# Editing an antibody Fv against a helix-turn-helix regulator

An arginine sits in a short loop between two strands of the target, a helix-turn-helix transcriptional regulator from Actinomycetes, and both chains of the starting antibody Fv meet it. All structures and outcomes here are computed predictions, with no experiment behind them.

Target sequence: MPVSPDLSAPTVDLHTAADVLGIGRSTAYKLASAGDFPAKVIRAGRRYRVVSADLRRLISVDDAA

Starting design: VH: QVQLVQSGAEVKKPGSSVKVSCKASGGTFGEDAVSWVRQAPGQGLEWMGWILAGFDKTNYAQKFQGRVIITADESSNTAYMELNSLKSEDTAVYYCAKDGELRDSTNGGSITYAMDIWGQGTMVTVSS VL: DIVLTQTPLSLPVSLGDQASISCRSSQSLLHSNGNTYLHWYLQKPGQSPKLLIYKVSNRLSGVPDRFSGSGSGTDFTLKISRVEAEDLGVYFCSQDVNLDSLTFGAGTKLELK

In silico complex, binder last:
């Protein structure tokens, strides 16, 4: 049973977001850098972070369904 | 505290290759980028490329594209930089540097990353 | 590539002086995301470079408050309010606005008169 990770911080790392959404990590980076990641991303140096509120919205819809 | 320990100095002939290692000690690279930067004697710093091993992502400086290969072995906590077809102008100290997690105090403490941990450098001398 | 031009290349000082180092870029370092990707490093004699300031004005933990960074767009400045002996060495600015192109300035050597 998947458990929702702690999304209380304003952003989470891309690895965590990818795991939550079932996306492979190299694919997640490609999507983030292209502006195509399913949730809003922010560039942080050479890494991307994902806006937690947007990720929670996606998880909440999936759980409800 | 993570420390980066690089392999020892090397003397090479033109046309050969060199592979410099950079081992994380007291921790791991995690998902942080590792960059390679070189410095010719008496000169400035020149970026060669970086790797995000956790995302299978590499970027190379255009000048080195086709000659440099940057890899990482997660099981040994070691990153590598291989430079092929060496020329005398490749004589330099080669540094690895790891990004660390930092806070941006100008926007409420948002997370960012920058090269805050550097290896000791590896002198590579190319001479005929 | 974005070219960074540092002035001066050599800055002789006495201990206690204020020092000011300029870094000018050939293109704006302001990314469309609102961040400015300009950083400062110090390389002391015989040592690896060390990060001092990231994203224009953020001091790395442990960097004394006599160091300050400022600027925007294409013009940036590193100031040292009172130079100490431990501050001597070569200062580099760097930029990574785009992830596939990191460049450094040529360096400014801070040295005793």
């Amino acid at each position: 049973m998947p458990v929702s990770p702690d999304l209380s911080a304003p952003t989470v790392d891309l690895h965590t977001a990818a795991d939550v959404l079932g996306i492979g990590r190299s694919t997640a980076y490609k999507l983030a850098s292209a502006g195509d990641f399913p949730a809003k991303v922010i560039r942080a140096g050479r890494r991307y972070r994902v806006v937690s509120a947007d990720l929670r919205r996606l998880i909440s819809v999936d759980d409800a369904a | 505290q993570v420390q980066l320990v690089q392999s020892g100095a090397e003397v090479k002939k033109p046309g050969s290759s060199v592979k410099v290692s950079c081992k994380a000690s007291g921790g791991t690279f995690g998902e942080d980028a590792v960059s390679w930067v070189r410095q010719a004697p008496g000169q400035g710093l020149e970026w060669m490329g970086w790797i995000l091993a956790g995302f299978d992502k590499t970027n190379y400086a255009q000048k080195f594209q086709g000659r440099v290969i940057i890899t990482a072995d997660e099981s040994s906590n070691t990153a590598y930089m291989e430079l092929n077809s060496l020329k005398s102008e490749d004589t330099a100290v080669y540094y690895c540097a790891k990004d660390g997690e930092l806070r941006d105090s100008t926007n409420g403490g948002s997370i960012t990353y920058a090269m805050d941990i550097w290896g000791q450098g590896t002198m590579v001398t190319v001479s005929s | 590539d974005i070219v960074l031009t540092q002035t001066p290349l050599s800055l002789p000082v006495s201990l206690g002086d204020q020092a000011s180092i300029s870094c000018r870029s050939s293109q704006s370092l302001l990314h469309s995301n609102g961040n400015t990707y300009l950083h400062w490093y110090l390389q002391k004699p015989g040592q690896s470079p060390k990060l001092l300031i990231y994203k224009v004005s953020n001091r790395l933990s442990g960097v004394p408050d006599r160091f300050s960074g400022s600027g925007s767009g294409t013009d940036f400045t590193l100031k040292i309010s009172r130079v100490e002996a431990e501050d001597l060495g070569v200062y580099f600015c760097s930029q990574d606005v785009n992830l596939d192109s990191l460049t450094f300035g040529a360096g400014t050597k801070l040295e005793l008169k």

Numbering runs sequentially along each chain rather than by an antibody scheme. The loop arginine is target Arg46, flanked by Arg43, Arg47 and Arg49. Nearby target helices present Leu14, His15, Arg25 and Tyr29.

## Heavy-chain Gly30→Asp, Gly54→Ser, Ser105→Pro and Ser110→Asp

Of the residues replaced, heavy-chain Gly54 grazes target Arg25, and the others make no lasting contact. The predicted outcome for engagement of the target is an improvement, and all four edits carry forward.

The new residues touch no more than the old, though heavy-chain Met115 now rests against target Arg46. Stiffer loops or extra negative charge near an arginine-rich site may help, but no single edit can take the credit.

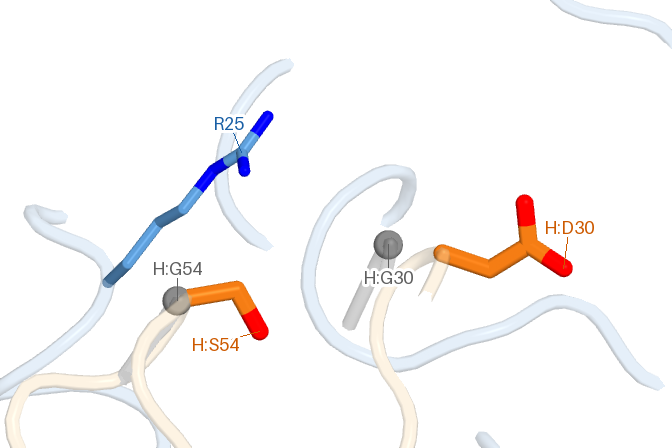
Heavy-chain Gly54→Ser and Gly30→Asp with target Arg25, showing old side chains in gray, new ones in orange and the target in blue. The close-ups each come from a single predicted structure, whose polar contacts are dashed; the discussion ignores those that don't recur across predictions.

## Heavy-chain Leu52→Ser; light-chain Tyr37→Leu, Val97→Thr and Leu99→Phe

Heavy-chain Leu52 lies against target Tyr29 and Arg47. The light-chain residues all meet target Arg43, Val97 through its backbone, and Leu99 also touches target Arg46 and Tyr48. Computed outcome: the edits greatly destabilize the complex and are dropped.

No reliable pose emerges. Reshaped packing around the arginines is a possible cause.

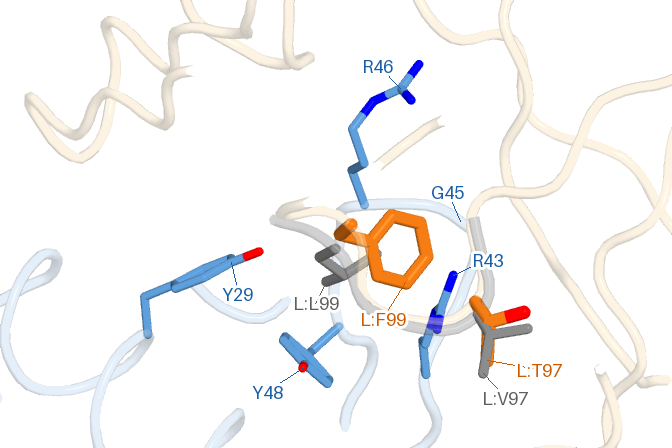
Light-chain Leu99→Phe and Val97→Thr, overlaid on the earlier pose beside target Arg43, Arg46 and Tyr48.

## Heavy-chain Ser35→Ala, Asp99→Gly and Gly109→Glu; light-chain Leu99→Tyr

Heavy-chain Asp99 forms a salt bridge with target Arg46, which heavy-chain Ser35 only brushes. Heavy-chain Gly109 skims target Thr11 and Ile42, while light-chain Leu99 contacts target Arg43, Arg46 and Tyr48. Once these edits are made, the modelled interaction is severely undermined, so none is kept.

The candidate cannot be placed with confidence. Taking an acidic partner from Arg46 is one suspect among several.

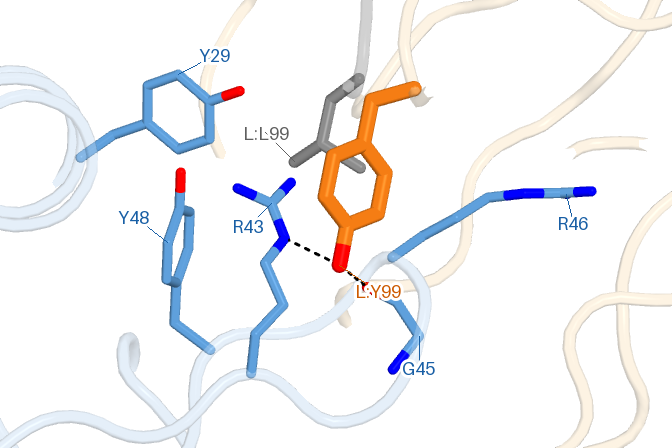
Light-chain Leu99→Tyr with target Arg43, Arg46 and Tyr48.

## Heavy-chain Leu52→Lys

The leucine offers only nonpolar contact to target Tyr29 and Arg47. Against the target, lysine makes for a better predicted binder, and this becomes the best design so far.

Lys52 still leans on Tyr29 and now hydrogen-bonds to it and to the backbone of target Arg46. A long carbon chain with a donor tip probably lets it pack and bond at once, despite the positive surroundings. Heavy-chain Asp30 also takes over from Glu31 in a salt bridge with target Arg47, though it lies near the like-charged target Asp13.

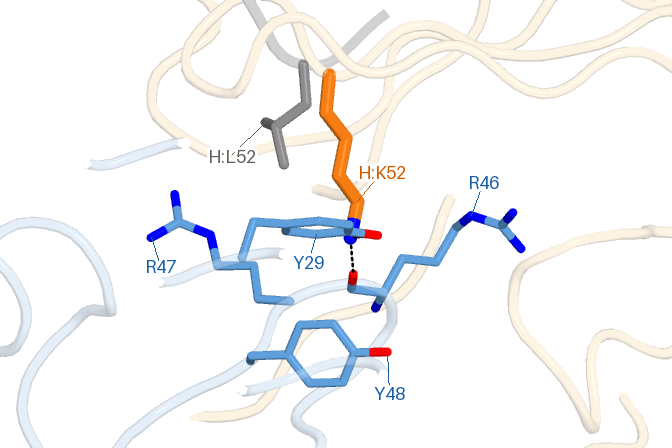
Heavy-chain Leu52→Lys with target Tyr29, Arg46, Arg47 and Tyr48.

## Light-chain Ser101→Ala

This serine has no persistent contact with the target. The expected outcome for engagement is essentially no change, and serine stays.

Alanine makes no steady contact either, which suggests that the hydroxyl matters little. Neighboring light-chain Leu102 now touches target Arg46, without evident benefit.

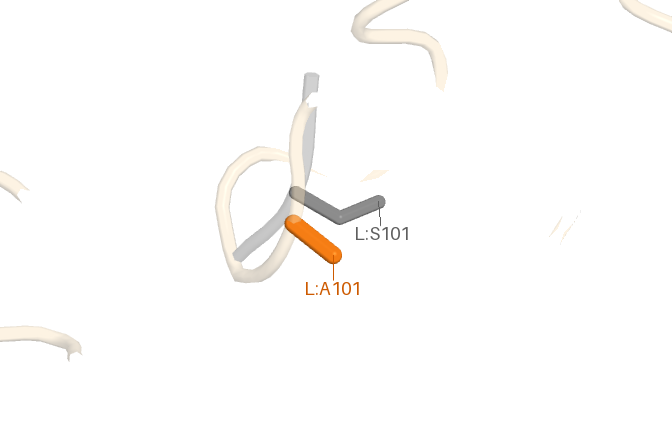
Light-chain Ser101→Ala, with no target residue near enough to draw.

## Light-chain Asp96→Leu

The aspartate forms salt bridges with target Arg43 and Arg46, and its backbone hydrogen-bonds to Arg43. Predicted outcome: leucine strongly destabilizes the complex and is discarded.

There is no dependable pose to inspect. Leucine is roughly similar in shape but uncharged, so lost charge pairing is the likely cause.

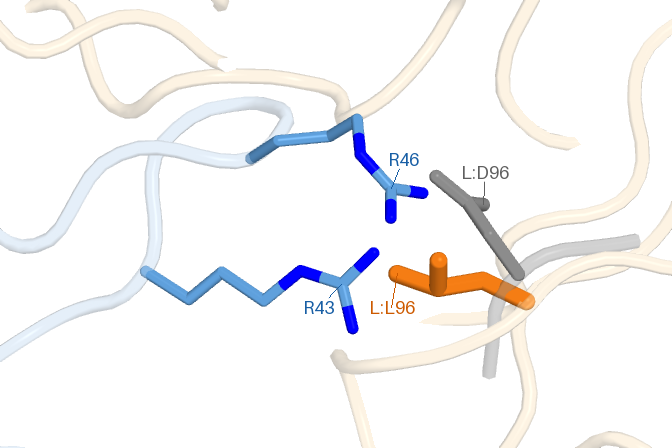
Light-chain Asp96→Leu, overlaid on the earlier pose beside target Arg43 and Arg46.

## Heavy-chain Asp99→Tyr

In the best design so far, this aspartate sits against target Arg46 and hydrogen-bonds to its backbone. Once tyrosine is in place, the computed interaction is badly undermined, and aspartate is retained.

The new pose is uncertain. A bulky, neutral ring may crowd the arginine while depriving it of a nearby negative charge.

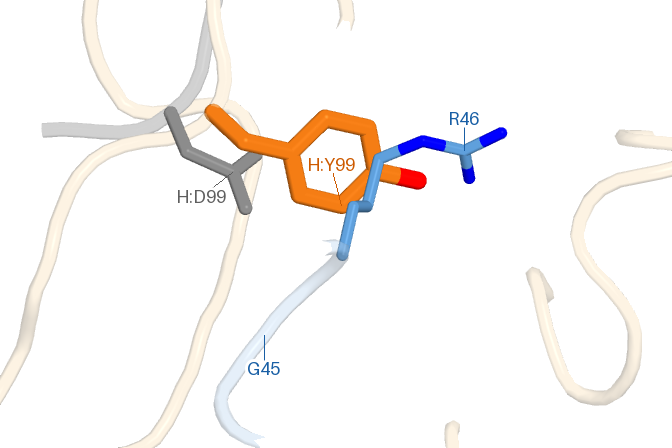
Heavy-chain Asp99→Tyr, overlaid on the earlier pose beside target Gly45 and Arg46.

## Heavy-chain Lys52→Arg; light-chain Tyr37→Ile, Asp96→Tyr and Val97→Ser

Heavy-chain Lys52 bonds to target Tyr29 and the Arg46 backbone. The light-chain residues surround target Arg43, with Asp96 also pairing with Arg46. Against the target, this set makes for a far worse predicted binder and is set aside.

No trustworthy pose results. Losing Asp96 could be enough, given the earlier leucine edit, so arginine at heavy-chain position 52 cannot be judged separately.

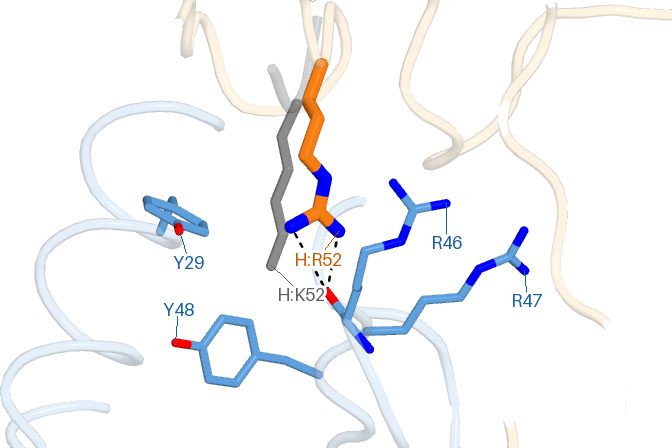
Heavy-chain Lys52→Arg with target Tyr29, Arg46, Arg47 and Tyr48.

## Heavy-chain Asp32→Asn, Ser54→Glu and Tyr113→Asn; light-chain Tyr37→His

On the heavy chain, Asp32 pairs with target Arg47, Ser54 hydrogen-bonds to target His15, and Tyr113 covers target Ala44 and Arg47. Light-chain Tyr37 rests on target Arg43. The modelled outcome for engagement is a large loss, and nothing carries forward.

The binding arrangement is unresolved. Removing an acid and two tyrosines plausibly leaves the arginines poorly supported, but the effects cannot be separated.

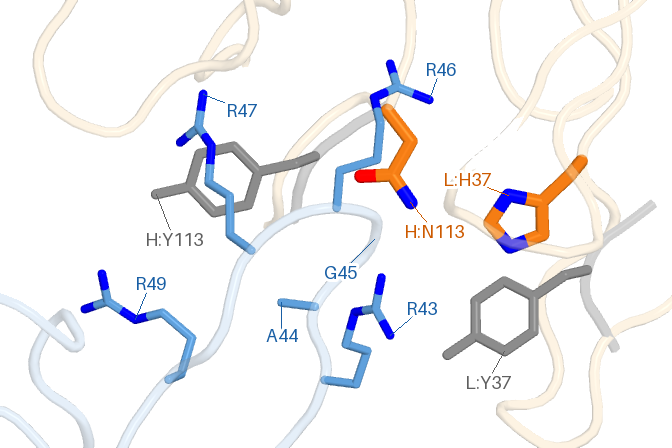
Heavy-chain Tyr113→Asn and light-chain Tyr37→His with target Arg43, Ala44 and Arg47.

## Heavy-chain Ser54→Gly and Phe55→Tyr; light-chain Tyr37→Lys and Asp96→Phe

Heavy-chain Ser54 bonds to target His15, and Phe55 nestles among target Leu14, His15, Arg25 and Tyr29. Light-chain Tyr37 touches target Arg43, while Asp96 bridges target Arg43 and Arg46. Expected outcome: the edits sharply destabilize the complex and are rejected.

No convincing pose is found. Losing an acid and adding a lysine beside Arg43 probably spoils the charge match. The effect of Phe55→Tyr itself is unknown.

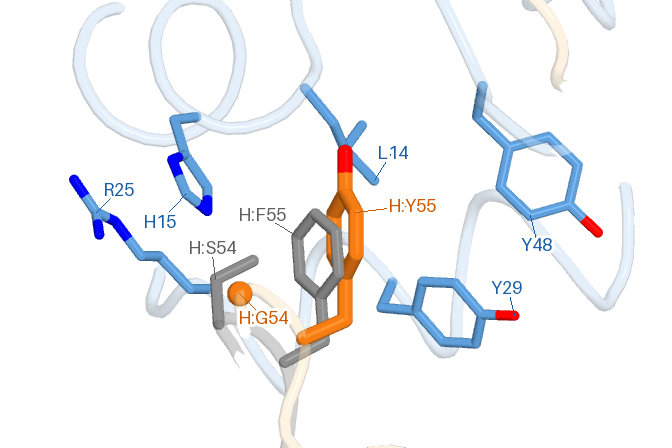
Heavy-chain Phe55→Tyr and Ser54→Gly, overlaid on the earlier pose beside target Leu14, His15, Arg25 and Tyr29.

## Heavy-chain Asp32→Trp

This aspartate makes a salt bridge with target Arg47. Once it becomes tryptophan, the predicted interaction is greatly weakened, so aspartate stays.

Trp32 finds no stable contact, and heavy-chain Glu31 loses contacts with target Leu14 and His15. Heavy-chain Lys98 ends up near Arg47, suggesting that an attraction has been traded for a repulsion.

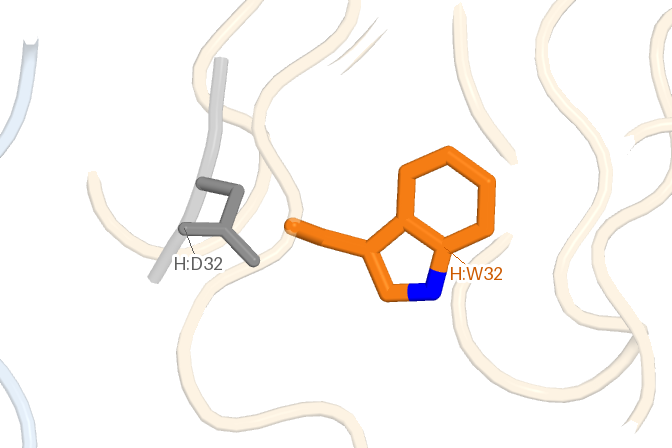
Heavy-chain Asp32→Trp, with the old binder overlaid on the new pose and no target residue near enough to draw.

## Heavy-chain Thr58→Ile

This threonine in CDR-H2 makes no sustained contact. Against the target, isoleucine makes for a better computed binder and joins the best design so far.

Ile58 also stays clear of the target. Elsewhere, heavy-chain Thr112 gains a hydrogen bond to the backbone of target Gly45, and heavy-chain Tyr113 pairs backbone to backbone with target Ala44 and Arg46. Heavy-chain Glu31 and Asp99 lose hydrogen bonds to target His15 and the Arg46 backbone, respectively. The benefit seems indirect, and the contacts do not show how isoleucine brings it about.

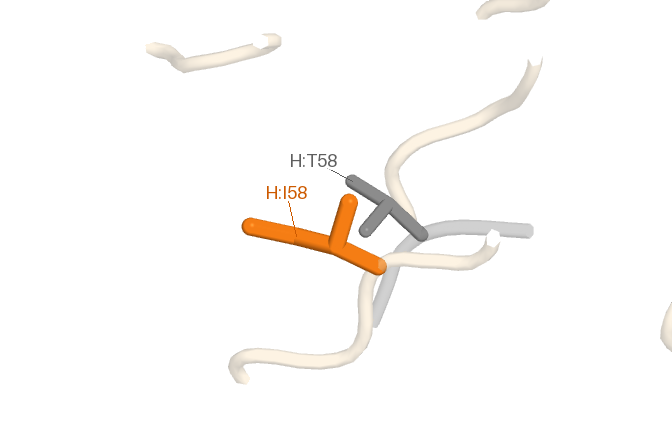
Heavy-chain Thr58→Ile, with no target residue near enough to draw.

## Heavy-chain Tyr113→Asp

The tyrosine lies against target Ala44 and Arg47, with main-chain hydrogen bonds to Ala44 and Arg46. The predicted outcome for engagement is a large loss, and tyrosine is kept.

Asp113 instead touches target Gly45 and bonds to its backbone, while heavy-chain Asp30 loses its salt bridge with target Arg47. The ring apparently helps seat the loop in a way that an acid cannot, even among arginines.

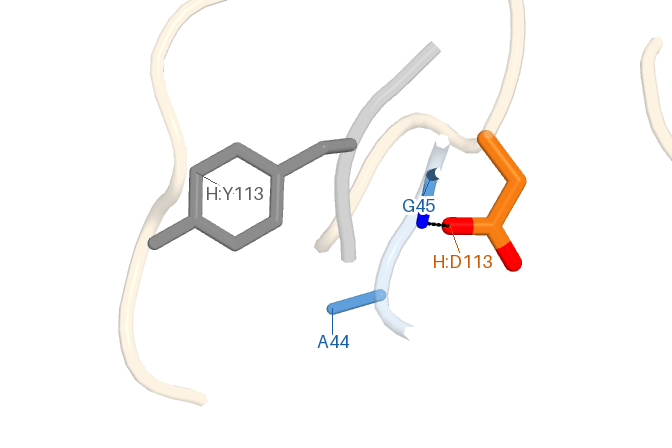
Heavy-chain Tyr113→Asp with target Ala44 and Gly45, the old binder overlaid on the new pose.

## Heavy-chain Glu31→Tyr

The glutamate touches target Asp13, Leu14, His15 and Arg47 and hydrogen-bonds to the backbone of Leu14 and His15, although Asp13 shares its charge. Modelled outcome: tyrosine greatly destabilizes the complex and is dropped.

The pose is too uncertain to read. A carboxylate suits exposed backbone amides at the start of a helix, which may outweigh repulsion from Asp13.

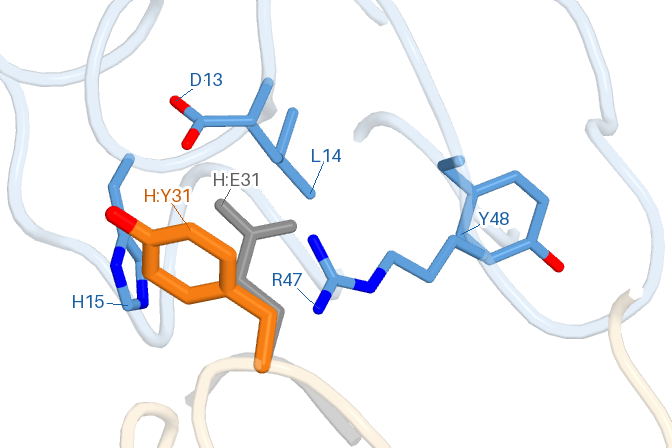
Heavy-chain Glu31→Tyr, overlaid on the earlier pose beside target Asp13, Leu14, His15 and Arg47.

## Heavy-chain Glu31→Ile

The same glutamate, bonded to the backbone of target Leu14 and His15, gives way to a branched, nonpolar residue. Once this edit is made, the expected interaction is severely undermined, and glutamate remains.

Again there is no reliable pose. Since isoleucine and the larger tyrosine fare alike, the missing carboxylate is a likelier cause than bulk alone.

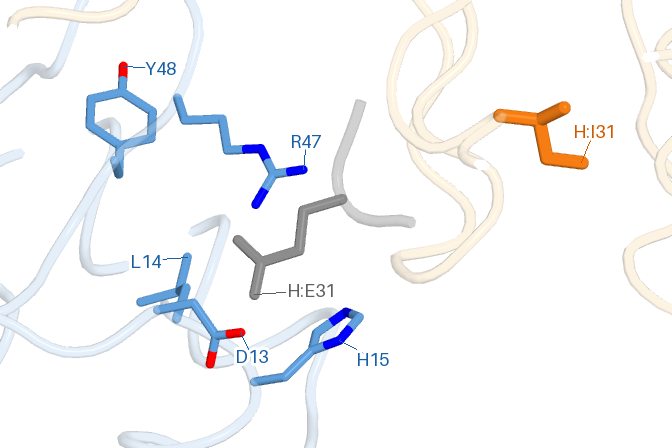
Heavy-chain Glu31→Ile, overlaid on the earlier pose beside target Asp13, Leu14, His15 and Arg47.

## Light-chain Asp96→Ser

A small polar residue replaces the aspartate that bridges target Arg43 and Arg46. Against the target, serine makes for a far worse predicted binder and is not adopted.

This candidate has no well-defined placement. Together with the leucine result, the loss suggests that the position needs negative charge, and that a hydroxyl is no substitute.

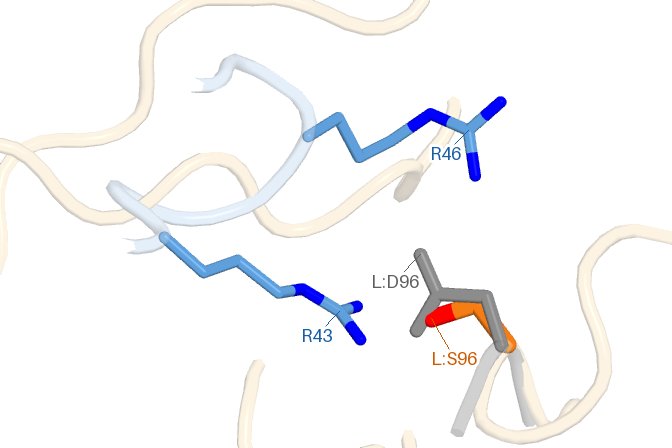
Light-chain Asp96→Ser, overlaid on the earlier pose beside target Arg43 and Arg46.

## The final design and what the target wants

The best design overall carries heavy-chain Gly30→Asp, Leu52→Lys, Gly54→Ser, Thr58→Ile, Ser105→Pro and Ser110→Asp, with the light chain unchanged. It is predicted to bind far better than the start, through a confidently modelled interface.

Final design: VH: QVQLVQSGAEVKKPGSSVKVSCKASGGTFDEDAVSWVRQAPGQGLEWMGWIKASFDKINYAQKFQGRVIITADESSNTAYMELNSLKSEDTAVYYCAKDGELRDPTNGGDITYAMDIWGQGTMVTVSS VL: DIVLTQTPLSLPVSLGDQASISCRSSQSLLHSNGNTYLHWYLQKPGQSPKLLIYKVSNRLSGVPDRFSGSGSGTDFTLKISRVEAEDLGVYFCSQDVNLDSLTFGAGTKLELK

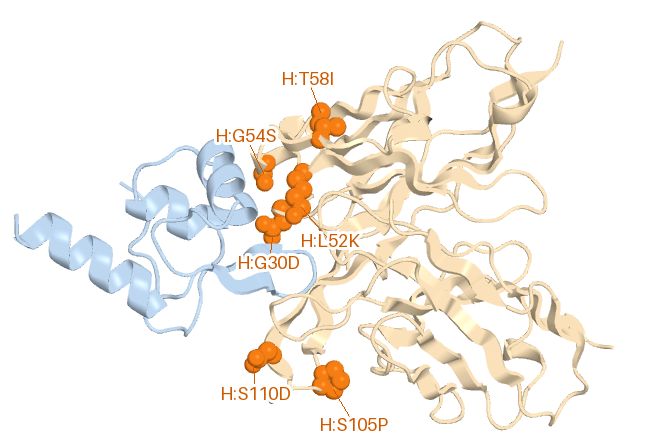
The final complex, with the target in pale blue, the binder in pale orange and side chains that differ from the start as orange spheres.

The predictions favor precisely placed acids: light-chain Asp96 for target Arg43 and Arg46, heavy-chain Asp99 for Arg46, heavy-chain Asp32 for Arg47, and heavy-chain Glu31 for the backbone of Leu14 and His15. On the heavy chain they also favor aromatic Tyr113 along the target loop, Lys52 as a long hydrogen-bond donor to target Tyr29, and Ile58 outside the contact surface.

Heavy-chain Phe55 supplies packing against the target helices, as light-chain Tyr37 and Leu99 do against target Arg43, though no single edit isolates their roles. The predictions disfavor replacing the key acids with neutral residues, or trading the Tyr113 ring for more negative charge.